Nanobody changes against the helical face of a Gammaproteobacterial DUF4398 protein

The target is a DUF4398 domain-containing protein from Gammaproteobacteria; DUF marks a domain family whose function has not been established. The sequence used here may be a single domain of it.

Target sequence: MNNYLKPFAIGSLIVCLAACSPPAQEPDVDLVVLKQEIQQHTERLYWIHLRLDTASTEIADAQAAAQEGNVSAAGYHAGEAYRSIERADEALLELGEQLQKMVNLDQR

The binder is a nanobody, a single antibody domain that reaches its target mainly through three loops, CDR1, CDR2 and CDR3.

Starting nanobody: QVQLVESGGGLVQAGGSLRLSCAASGRTSSIDDVGWFRQAPGKEREIVGAINWSRGNTYYADSVRGRVTISRDYAQNTVYLQMNSLKPEDTAVYYCAALAYDYDDDSGYYKERTYWGQGTQVTVSS

Here is the predicted structure of the unmutated complex.
Amino acid sequence: MNNYLKPFAIGSLIVCLAACSPPAQEPDVDLVVLKQEIQQHTERLYWIHLRLDTASTEIADAQAAAQEGNVSAAGYHAGEAYRSIERADEALLELGEQLQKMVNLDQR
Amino acid sequence: QVQLVESGGGLVQAGGSLRLSCAASGRTSSIDDVGWFRQAPGKEREIVGAINWSRGNTYYADSVRGRVTISRDYAQNTVYLQMNSLKPEDTAVYYCAALAYDYDDDSGYYKERTYWGQGTQVTVSS
């Protein structure tokens, strides 16, 4: 029976408990959570890129139709390009607002 | 609302090929884009590639470029991911996701929403 270990263990436990007291006020916004938010925003950039690439294709088709004198097709493709750009712009503005929220958390 | 179901996952030897399917149902006319993502154990989810639903424009991540092809069958509301020259590092759960322009009850507007499938496991053995 070695009772002297109990006092030593109690002393170490007390120090550990004090050191483990959770202050939690750090902007230690969990680095895991921050990385996950950045990942989600990165995914949004890929969607935006695809829409802009699609708009570029429609513009090329509008230009080709215009060179052929096909006014109706040129107008159609220009309209489709505008819609793709509009949706990309909406997504980009939302992304900017969310990134600003992240900057504000860092400043507190 | 849009529902997505992935299929075609399984076990394959390195160097082999596999074709995944993502079947869409519900309000599929509201789909703008479909993407493939993957998540390996202990890693963050990453994009594999994406396709614009109506035009077929594609994007591929550098890690898979040249080894994958995304295509769609508009009549069947299905997007495919063809993977070739598979490596053990391609082992992951593969998810499809759709961006759809859908009604938002809270705002009273149509808004973009992302819908996810449940995933399909791909395991590439050495």
């Amino acid at each position: 029976m070695n009772n002297y270990l109990k006092p030593f263990a109690i002393g170490s436990l007390i120090v550990c408990l004090a050191a483990c007291s959770p202050p939690a006020q750090e902007p230690d916004v969990d680095l895991v959570v921050l990385k996950q938010e950045i990942q989600q925003h990165t995914e949004r950039l890929y969607w935006i890129h695809l829409r802009l690439d699609t708009a570029s294709t429609e513009i090329a088709d509008a230009q080709a139709a215009a060179q052929e004198g096909n006014v109706s097709a040129a107008g159609y493709h220009a309209g489709e390009a505008y819609r793709s750009i509009e949706r990309a712009d909406e997504a980009l503005l939302e992304l900017g607002e969310q990134l600003q929220k992240m900057v504000n958390l860092d400043q507190r | 609302q849009v529902q997505l179901v992935e299929s075609g996952g399984g076990l394959v030897q390195a160097g082999g090929s596999l074709r995944l399917s993502c079947a869409a149902s519900g309000r599929t006319s509201s789909i703008d884009d479909v993407g493939w993502f993957r998540q390996a154990p202990g890693k963050e989810r990453e994009i594999v590639g994406a396709i614009n639903w109506s035009r077929g424009n594609t994007y591929y991540a550098d890690s898979v470029r040249g080894r994958v092809t995304i295509s769609r069958d508009y009549a069947q509301n299905t997007v495919y991911l063809q993977m070739n020259s598979l490596k053990p590092e391609d082992t992951a759960v593969y998810y499809c996701a759709a961006l759809a322009y859908d009604y938002d009850d809270d705002s009273g507007y149509y808004k973009e929403r992302t819908y996810w499938g449940q995933g399909t496991q791909v395991t590439v053995s050495s």

Both chains are numbered sequentially, so the positions do not follow an antibody numbering scheme. The structures and the outcomes below were all computed, not measured, and experiments might disagree with them.

The site lies on the target's helices. Its middle has a greasy, aromatic patch, Tyr46, Trp47 and Leu50, with His49 alongside. Around that sit basic residues (Arg44, Arg51, Arg87) and acidic ones (Glu43, Asp53, Glu58, Asp61, Glu90, Glu94), with Thr54 and Thr57 between. The starting nanobody set Asp32 and Asp33 of CDR1 against the target's arginines, Arg55 of CDR2 against its acids, and CDR3 across Trp47, Arg51 and Arg87. Each design below changed the template, meaning the best design so far.

The first design combined Tyr59Glu + Leu99Asn. Tyr59, in CDR2, lay against the target's Tyr46 and His49, while Leu99, in CDR3, rested on Trp47. The pair made a better predicted binder, and both changes were carried into the template. Glu59 hydrogen-bonded to His49 and also touched Leu50, Asn99 stayed on Trp47, and the binder's Ala50 now reached Trp47 too. A polar, acidic side chain probably suits His49, though the two changes were not separated.

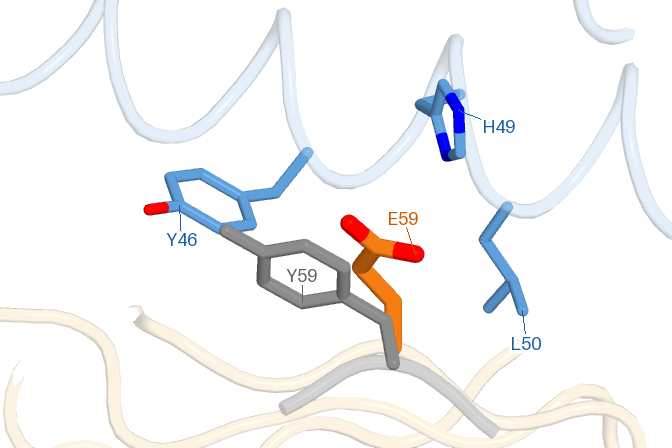
Close-up of Tyr59Glu, with the old side chain in gray, the new one in orange and the target's Tyr46, His49 and Leu50 in blue. Dashes in these pictures mark polar contacts in a single prediction; the text counts only contacts that most of the models share.

Next came Ile51Arg + Arg55Phe, both in CDR2. Ile51 only grazed the target's Leu50. Arg55 did more, touching Thr54 and Glu58 and forming salt bridges with Glu58 and Asp61. The modelled interaction got weaker, and the template stayed as it was. Arg51 found no lasting partner on the target, and Phe55 kept only the contact with Glu58, although the binder's Trp116 gained one with Glu43. The likely cost was the positive charge at 55, which had faced two acids.

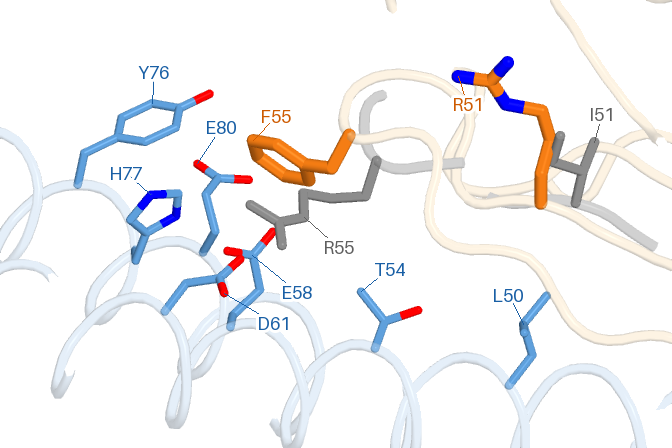
Close-up of Arg55Phe and Ile51Arg near the target's Thr54, Glu58 and Asp61.

Arg55Gly then tested position 55 alone, removing the side chain that bridged the target's Glu58 and Asp61. It was computed to be unfavorable, so Arg55 was kept. Gly55 scarcely met Glu58. Ser54 of the binder picked up a hydrogen bond to the target's Glu80, but Ala50 lost Trp47 and Asn57 lost its hydrogen bond to Thr57. With no side chain, glycine could not replace the lost salt bridges, which probably explains much of the drop.

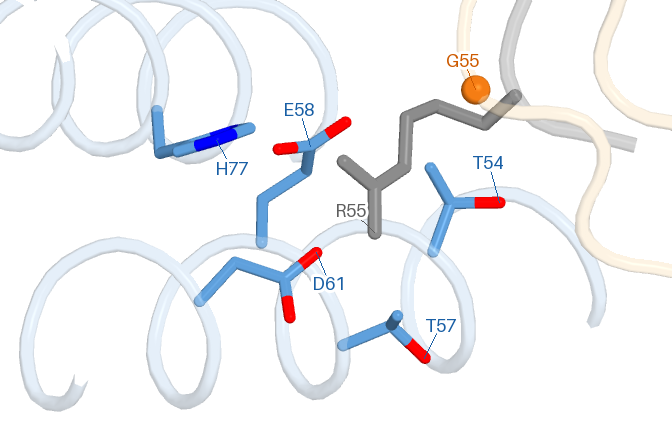
Close-up of Arg55Gly near the target's Thr54, Thr57, Glu58 and Asp61.

Three CDR2 changes followed together: Asn52Tyr + Asn57Lys + Thr58Val. Asn52 touched the target's Thr54, Asn57 also touched Thr54 and hydrogen-bonded to Asp53 and Thr57, and Thr58 just brushed Leu50. Predicted affinity fell sharply, and none of the three was kept. Tyr52 held on to Thr54 and added a hydrogen bond to Arg83, but Lys57 merely rested on Thr57 and Val58 had no stable contact. Arg55 also lost Thr54, and Glu59 lost its hydrogen bond to His49. Losing the hydrogen bonds of Asn57 may have mattered, but this design could not single out one change.

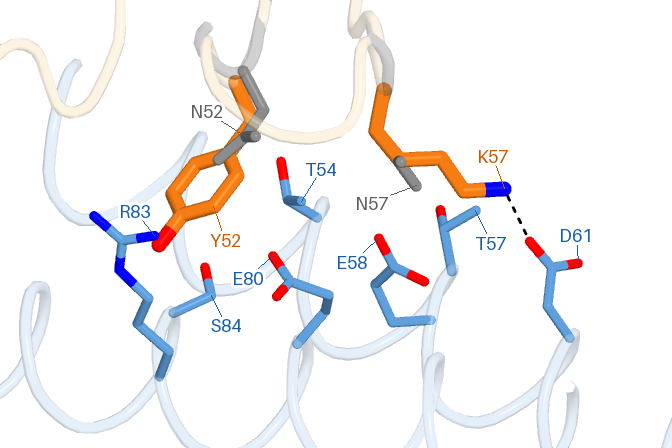
Close-up of Asn57Lys and Asn52Tyr near the target's Thr54, Thr57, Glu58 and Arg83, with the old binder laid onto the new pose.

Asn57Ala put that position to the test by itself. In the template, Asn57 still made its hydrogen bonds to the target's Asp53 and Thr57 and lay against Thr54. The result was a much poorer predicted binder, and Asn57 stayed. The model gave no placement reliable enough to read new contacts from. Alanine's side chain cannot hydrogen-bond, so the loss of those two polar links is a reasonable inference.

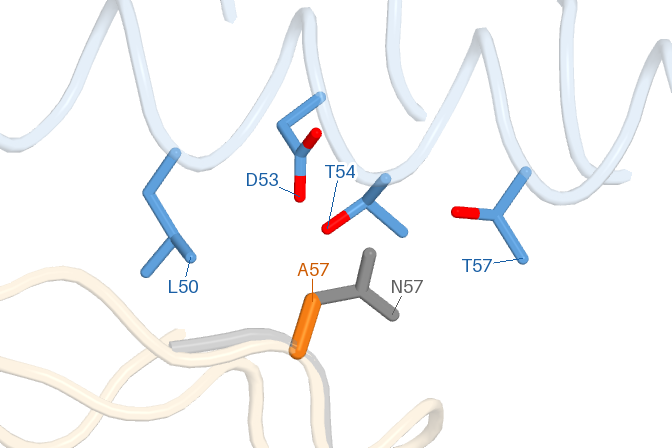
Close-up of Asn57Ala near the target's Leu50, Asp53, Thr54 and Thr57, with the variant laid onto the earlier design's pose.

Ile51Leu + Tyr101Val + Glu112Lys spread its changes over CDR2 and CDR3. Ile51 grazed the target's Leu50. Tyr101 lay on Arg87 and Glu90 and hydrogen-bonded to Glu90, while Glu112 formed a salt bridge with Arg51. The modelled interaction became far weaker, and the template was unchanged. No trustworthy pose came out, so the new contacts are unknown. Lysine at 112 would have set positive charge near the target's Arg51, a plausible source of repulsion, but the share of each change cannot be told.

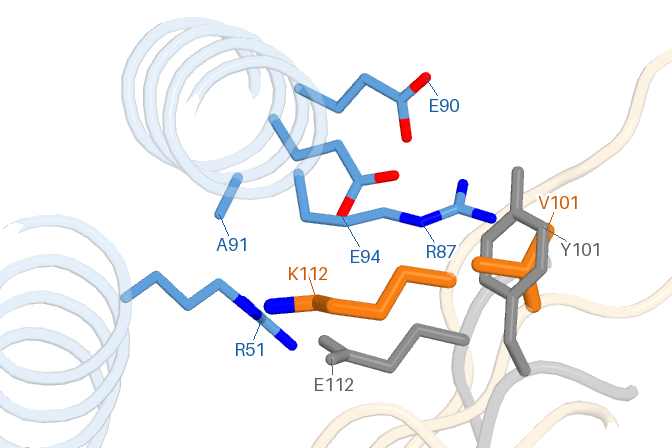
Close-up of Glu112Lys and Tyr101Val near the target's Arg51, Arg87, Glu90 and Glu94.

Asp33Val + Tyr101Phe paired CDR1 with CDR3. Asp33 touched the target's Trp47 and Leu50 and formed a salt bridge with Arg51; Tyr101 had the contacts just described. Together they gave a poorer predicted binder and were dropped. Val33 kept Trp47 and Leu50, Phe101 covered Arg51, Arg87 and Glu90, and the neighboring Asp32 took over the salt bridge to Arg51. Ala50 moved from Trp47 to Tyr46, while Arg55 and Asn57 both lost touch with Thr54. With the salt bridge replaced, the contacts do not clearly explain the loss.

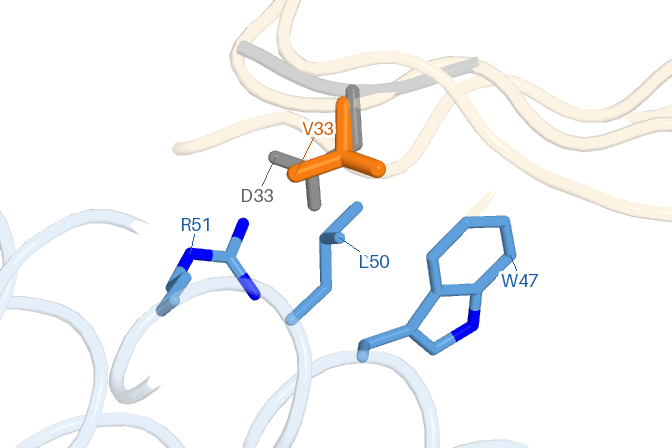
Close-up of Asp33Val near the target's Trp47, Leu50 and Arg51.

In Asn52Met + Glu59Asn, both changes were again in CDR2. Asn52 lay on the target's Thr54, and Glu59 hydrogen-bonded to His49 while touching His49 and Leu50. Predicted affinity fell, so the template held. Met52 covered both Leu50 and Thr54, and Asn59 kept the hydrogen bond to His49 but not the wider contact. Elsewhere, Arg55 lost Thr54 and Asn57 lost its hydrogen bonds to Asp53 and Thr57. Those missing polar links may account for part of the drop, though which change disturbed them is unclear.

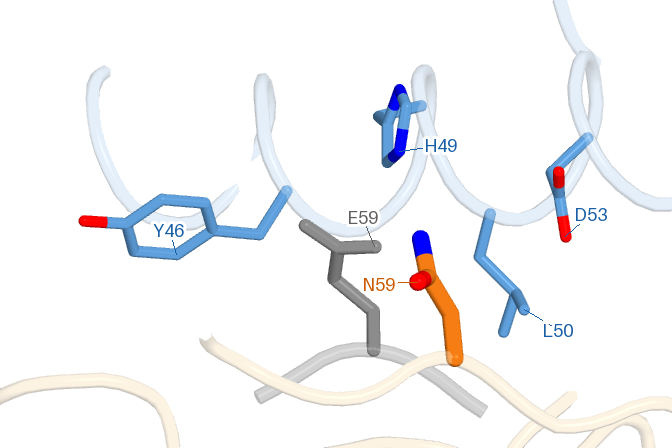
Close-up of Glu59Asn near the target's Tyr46, His49, Leu50 and Asp53.

Asp33Ile + Arg55Lys + Tyr101Phe returned to three familiar positions. Asp33 still had its salt bridge to the target's Arg51, Arg55 its bridges to Glu58 and Asp61, and Tyr101 its contacts with Arg87 and Glu90. This combination was computed to be favorable, and all three changes entered the template. Ile33 spread over Trp47, Leu50 and Arg51, while Asp32 took up a salt bridge with Arg51. Lys55 kept both bridges, and Phe101 covered Arg51, Arg87 and Glu90. Asn57 lost its hydrogen bond to Asp53 and its contact with Thr54, so the gain was not free of cost. A larger greasy side chain at 33 probably suited Trp47 and Leu50, but the credit remains shared.

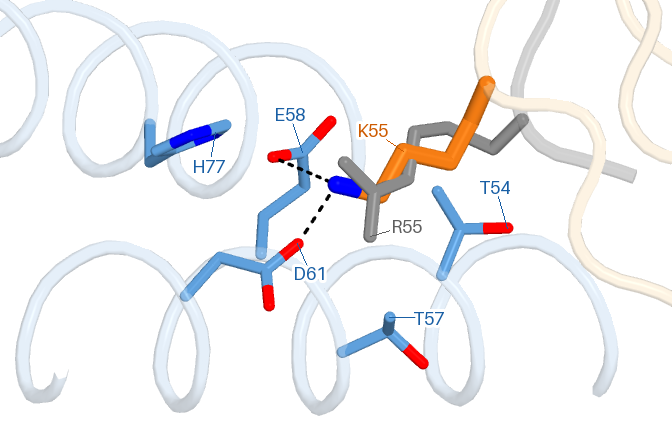
Close-up of Arg55Lys near the target's Thr54, Thr57, Glu58 and Asp61.

Ile33Asn + Thr114Ser started from this new template. Ile33 covered the target's Trp47, Leu50 and Arg51, and Thr114, in CDR3, touched Trp47 and hydrogen-bonded to it. The pair was predicted to bind far more poorly, and neither change was kept. With no dependable pose, the new contacts could not be read. Asparagine is smaller and more polar than isoleucine, so it probably offered Trp47 and Leu50 less, but the part played by Thr114Ser is unknown.

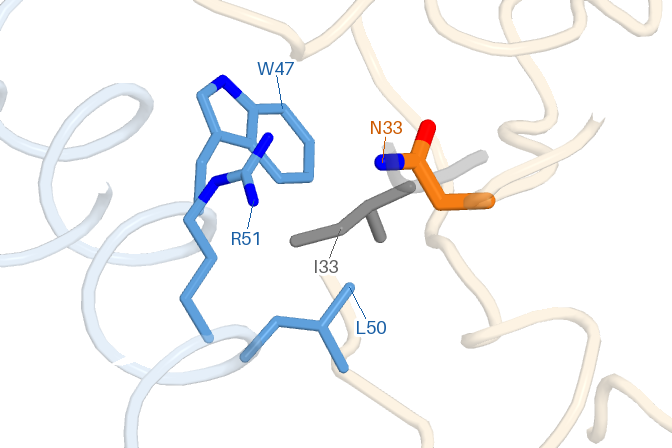
Close-up of Ile33Asn near the target's Trp47, Leu50 and Arg51.

Asn52Arg was a single change in CDR2, where Asn52 now hydrogen-bonded to the target's Thr54. The modelled interaction weakened greatly, and Asn52 remained. Yet Arg52 looked busy: it kept Thr54, hydrogen-bonded to the backbone of Leu50, touched Leu50 and Asp53, and formed a salt bridge with Asp53. Meanwhile Asn57 lost a hydrogen bond to Thr54 and Thr114 lost the one to Trp47. Those losses look small beside the gains, so the contacts alone do not explain the result.

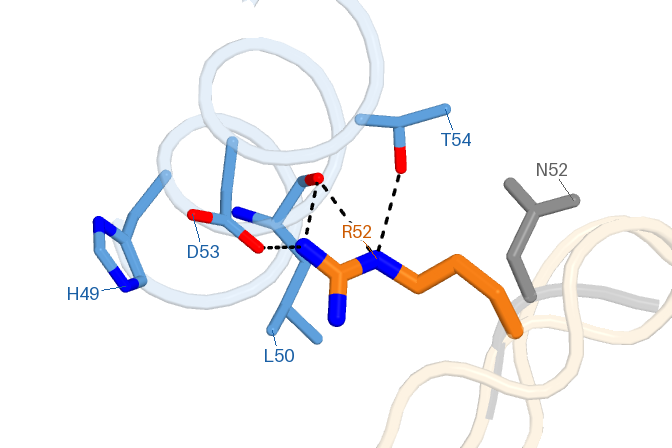
Close-up of Asn52Arg near the target's His49, Leu50, Asp53 and Thr54.

Ile33Asn + Phe101Tyr revisited position 33 with a different partner. Ile33 had its three contacts on the target, and Phe101 lay over Arg51, Arg87 and Glu90. The outcome was a poorer predicted binder, and the template did not move. Asn33 kept Trp47 and Leu50 but lost Arg51. Tyr101 kept Arg87 and hydrogen-bonded to Glu90, also losing Arg51. Ala50 shifted from Leu50 to Tyr46, and Asn57 recovered Asp53 and Thr54. The reduced cover over Arg51 is one possible reason, and both changes contributed to it.

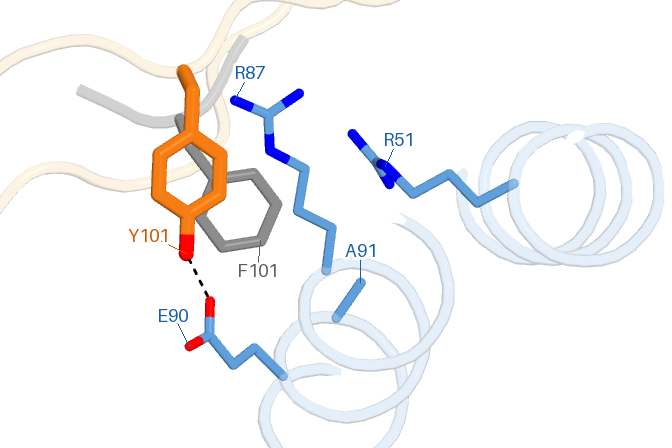
Close-up of Phe101Tyr near the target's Arg51, Arg87, Glu90 and Ala91.

Glu59Tyr + Asn99Leu + Phe101Tyr restored three residues of the starting nanobody. Glu59 hydrogen-bonded to the target's His49, though it also sat near the like-charged Asp53. Asn99 touched Trp47 and hydrogen-bonded to Arg51, and Phe101 covered Arg51, Arg87 and Glu90. Predicted affinity dropped by a large margin, and the restorations were rejected. The pose was too uncertain to show what replaced the old contacts. Leucine at 99 could not have hydrogen-bonded to Arg51 through its side chain, a likely part of the loss but not a proven one.

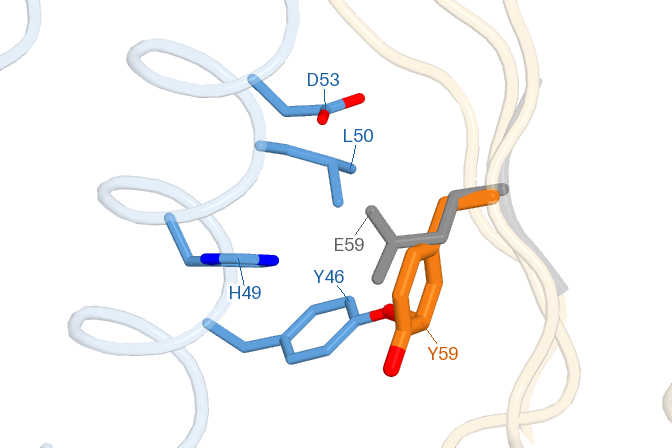
Close-up of Glu59Tyr near the target's Tyr46, His49, Leu50 and Asp53.

Asp32Gln + Asn52Gln changed one residue in CDR1 and one in CDR2. Asp32 touched the target's Arg51 and Arg87 and formed salt bridges with both, while Asn52 hydrogen-bonded to Thr54. The design was computed to be strongly unfavorable, and both original residues stayed. Gln32 still touched both arginines but had only a hydrogen bond to Arg51. Gln52 kept its hydrogen bond and lay against Thr54, and Asn57 switched its hydrogen bond from Thr54 to Thr57. Losing the negative charge between two arginines is the likeliest reason, though Asn52Gln may have added to it.

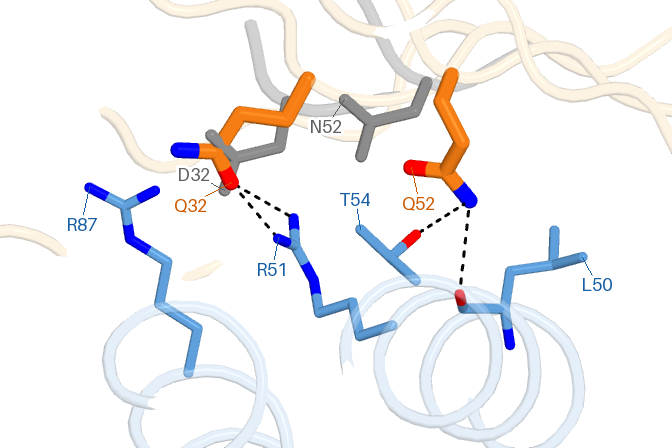
Close-up of Asp32Gln and Asn52Gln near the target's Leu50, Arg51, Thr54 and Arg87.

Asn52Arg + Phe101Tyr + Glu112Trp came next. Asn52 and Phe101 had the contacts already described. Glu112 now formed a salt bridge with the target's Arg44 and touched Ala91, with the like-charged Glu94 close by. This was a far poorer predicted binder, and nothing was carried forward. No pose was firm enough to read. Asn52Arg had already done badly alone, so it may account for much of this; tryptophan at 112 would also have given up the charge facing Arg44.

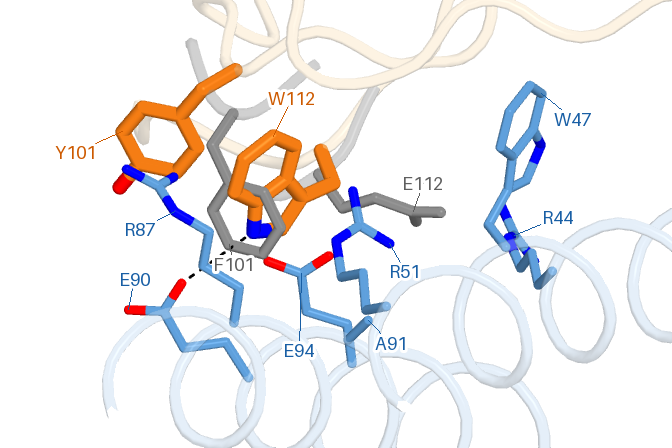
Close-up of Glu112Trp and Phe101Tyr near the target's Arg44, Arg51, Arg87, Glu90 and Ala91.

Asn99Phe isolated position 99, where Asn99 rested on the target's Trp47 and hydrogen-bonded to Arg51. The modelled interaction again became much weaker, and Asn99 was retained. The model could not place this variant with confidence. Phenylalanine is bulkier and its side chain cannot form an ordinary hydrogen bond with Arg51, so either point might explain the fall.

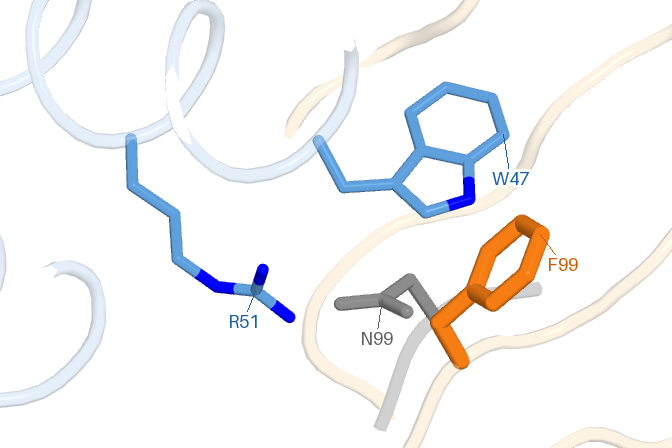
Close-up of Asn99Phe near the target's Trp47 and Arg51.

Ala50Phe + Lys55Ile + Phe101Gly altered CDR2 twice and CDR3 once. Ala50 touched the target's Leu50, Lys55 touched Thr57 and bridged Glu58 and Asp61, and Phe101 covered Arg51, Arg87 and Glu90. Predicted affinity fell steeply, leaving the template in place. Phe50 stayed on Leu50, Ile55 touched Thr57 and Glu58 without a salt bridge, and Gly101 had no lasting contact. Tyr103, Tyr109 and Tyr110 of the binder found new partners in Glu86, Glu90 and Arg51, but Arg45 lost a backbone hydrogen bond to Gln39 and Glu59 lost His49. The missing charge at 55 and aromatic ring at 101 were probably both costly.

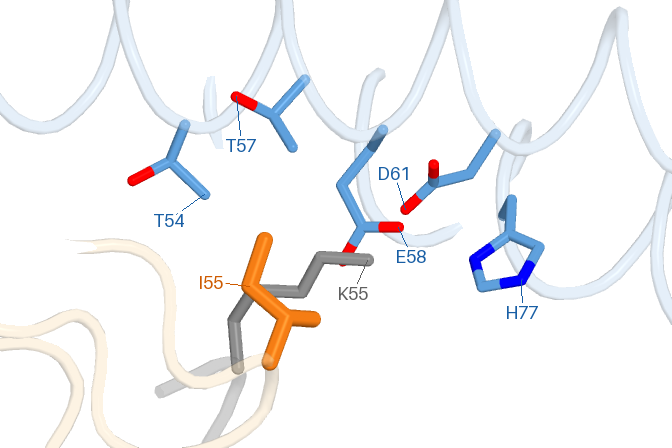
Close-up of Lys55Ile near the target's Thr54, Thr57, Glu58 and Asp61.

Ile33Tyr changed CDR1 alone, at the residue covering the target's Trp47, Leu50 and Arg51. It made a better predicted binder, and Tyr33 joined the template. Tyr33 kept all three contacts and added hydrogen bonds to Thr54 and to the backbone of Leu50. Ala50 moved from Leu50 to Tyr46, Asn57 lost its hydrogen bond to Thr54, and Glu59 lost contact with Leu50. Tyrosine joins an aromatic ring to a polar group, which probably suits a spot that is greasy but bordered by polar partners.

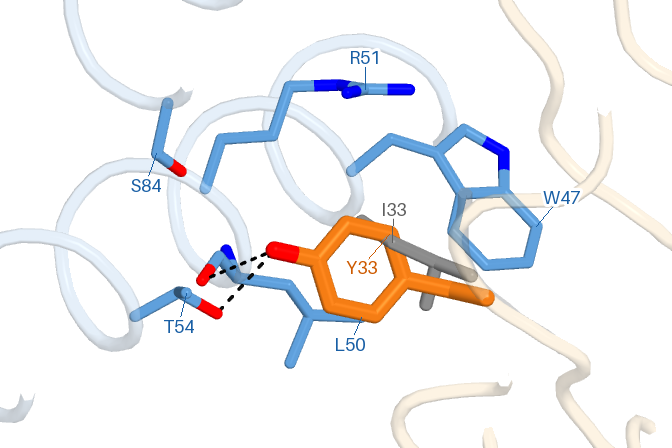
Close-up of Ile33Tyr near the target's Trp47, Leu50, Arg51 and Thr54.

That last template was the best design overall, and it was computed to be far more favorable than the starting nanobody. It carries Asp33Tyr + Arg55Lys + Tyr59Glu + Leu99Asn + Tyr101Phe.

Final nanobody: QVQLVESGGGLVQAGGSLRLSCAASGRTSSIDYVGWFRQAPGKEREIVGAINWSKGNTEYADSVRGRVTISRDYAQNTVYLQMNSLKPEDTAVYYCAANAFDYDDDSGYYKERTYWGQGTQVTVSS

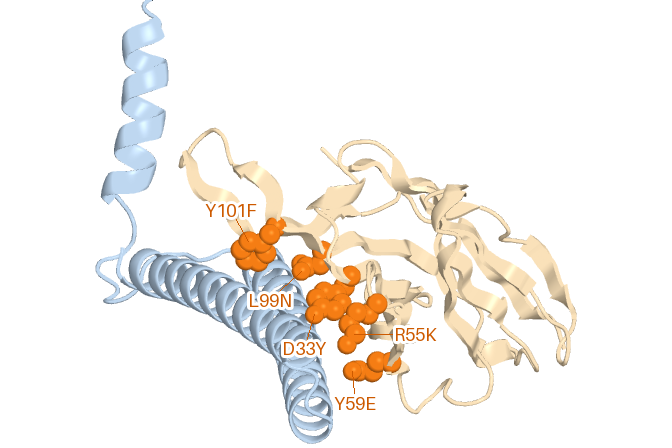
The whole final complex, with the target in pale blue, the binder in pale orange and the side chains that differ from the start shown as orange spheres.

What does this target want from a binder? At 33, the predictions favor a large side chain that covers Trp47, Leu50 and Arg51. Tyrosine beat isoleucine in a direct comparison, while asparagine and valine appeared only in losing pairs. At 55, they favor a positive charge facing Glu58 and Asp61: lysine and arginine both served, glycine alone was worse, and phenylalanine and isoleucine lost in combinations.

Asparagine is favored at 99, beside Trp47 and Arg51; phenylalanine alone was far worse, and restoring leucine with two other changes also failed. Asparagine is the safe choice at 52 too, since arginine alone was far worse despite its many contacts, and tyrosine, methionine and glutamine did no better in combinations. Asn57 is worth keeping because alanine alone was far worse. That test used an earlier template, though, and Asn57 has no listed contact in the final model.

Other lessons are less certain because the changes came together. Glutamate at 59, near His49, was part of a winning pair, and asparagine or tyrosine there came with losses. An aromatic residue at 101, over Arg87 and Glu90, looks useful, but phenylalanine and tyrosine were never compared alone. Acids at 32 and 112 suit the target's arginines, and every design that removed one fell far behind. The main things to avoid are losing the charges that face opposite charges on the target, putting bulk at 99, and assuming that more contacts, as with Asn52Arg, mean stronger predicted binding.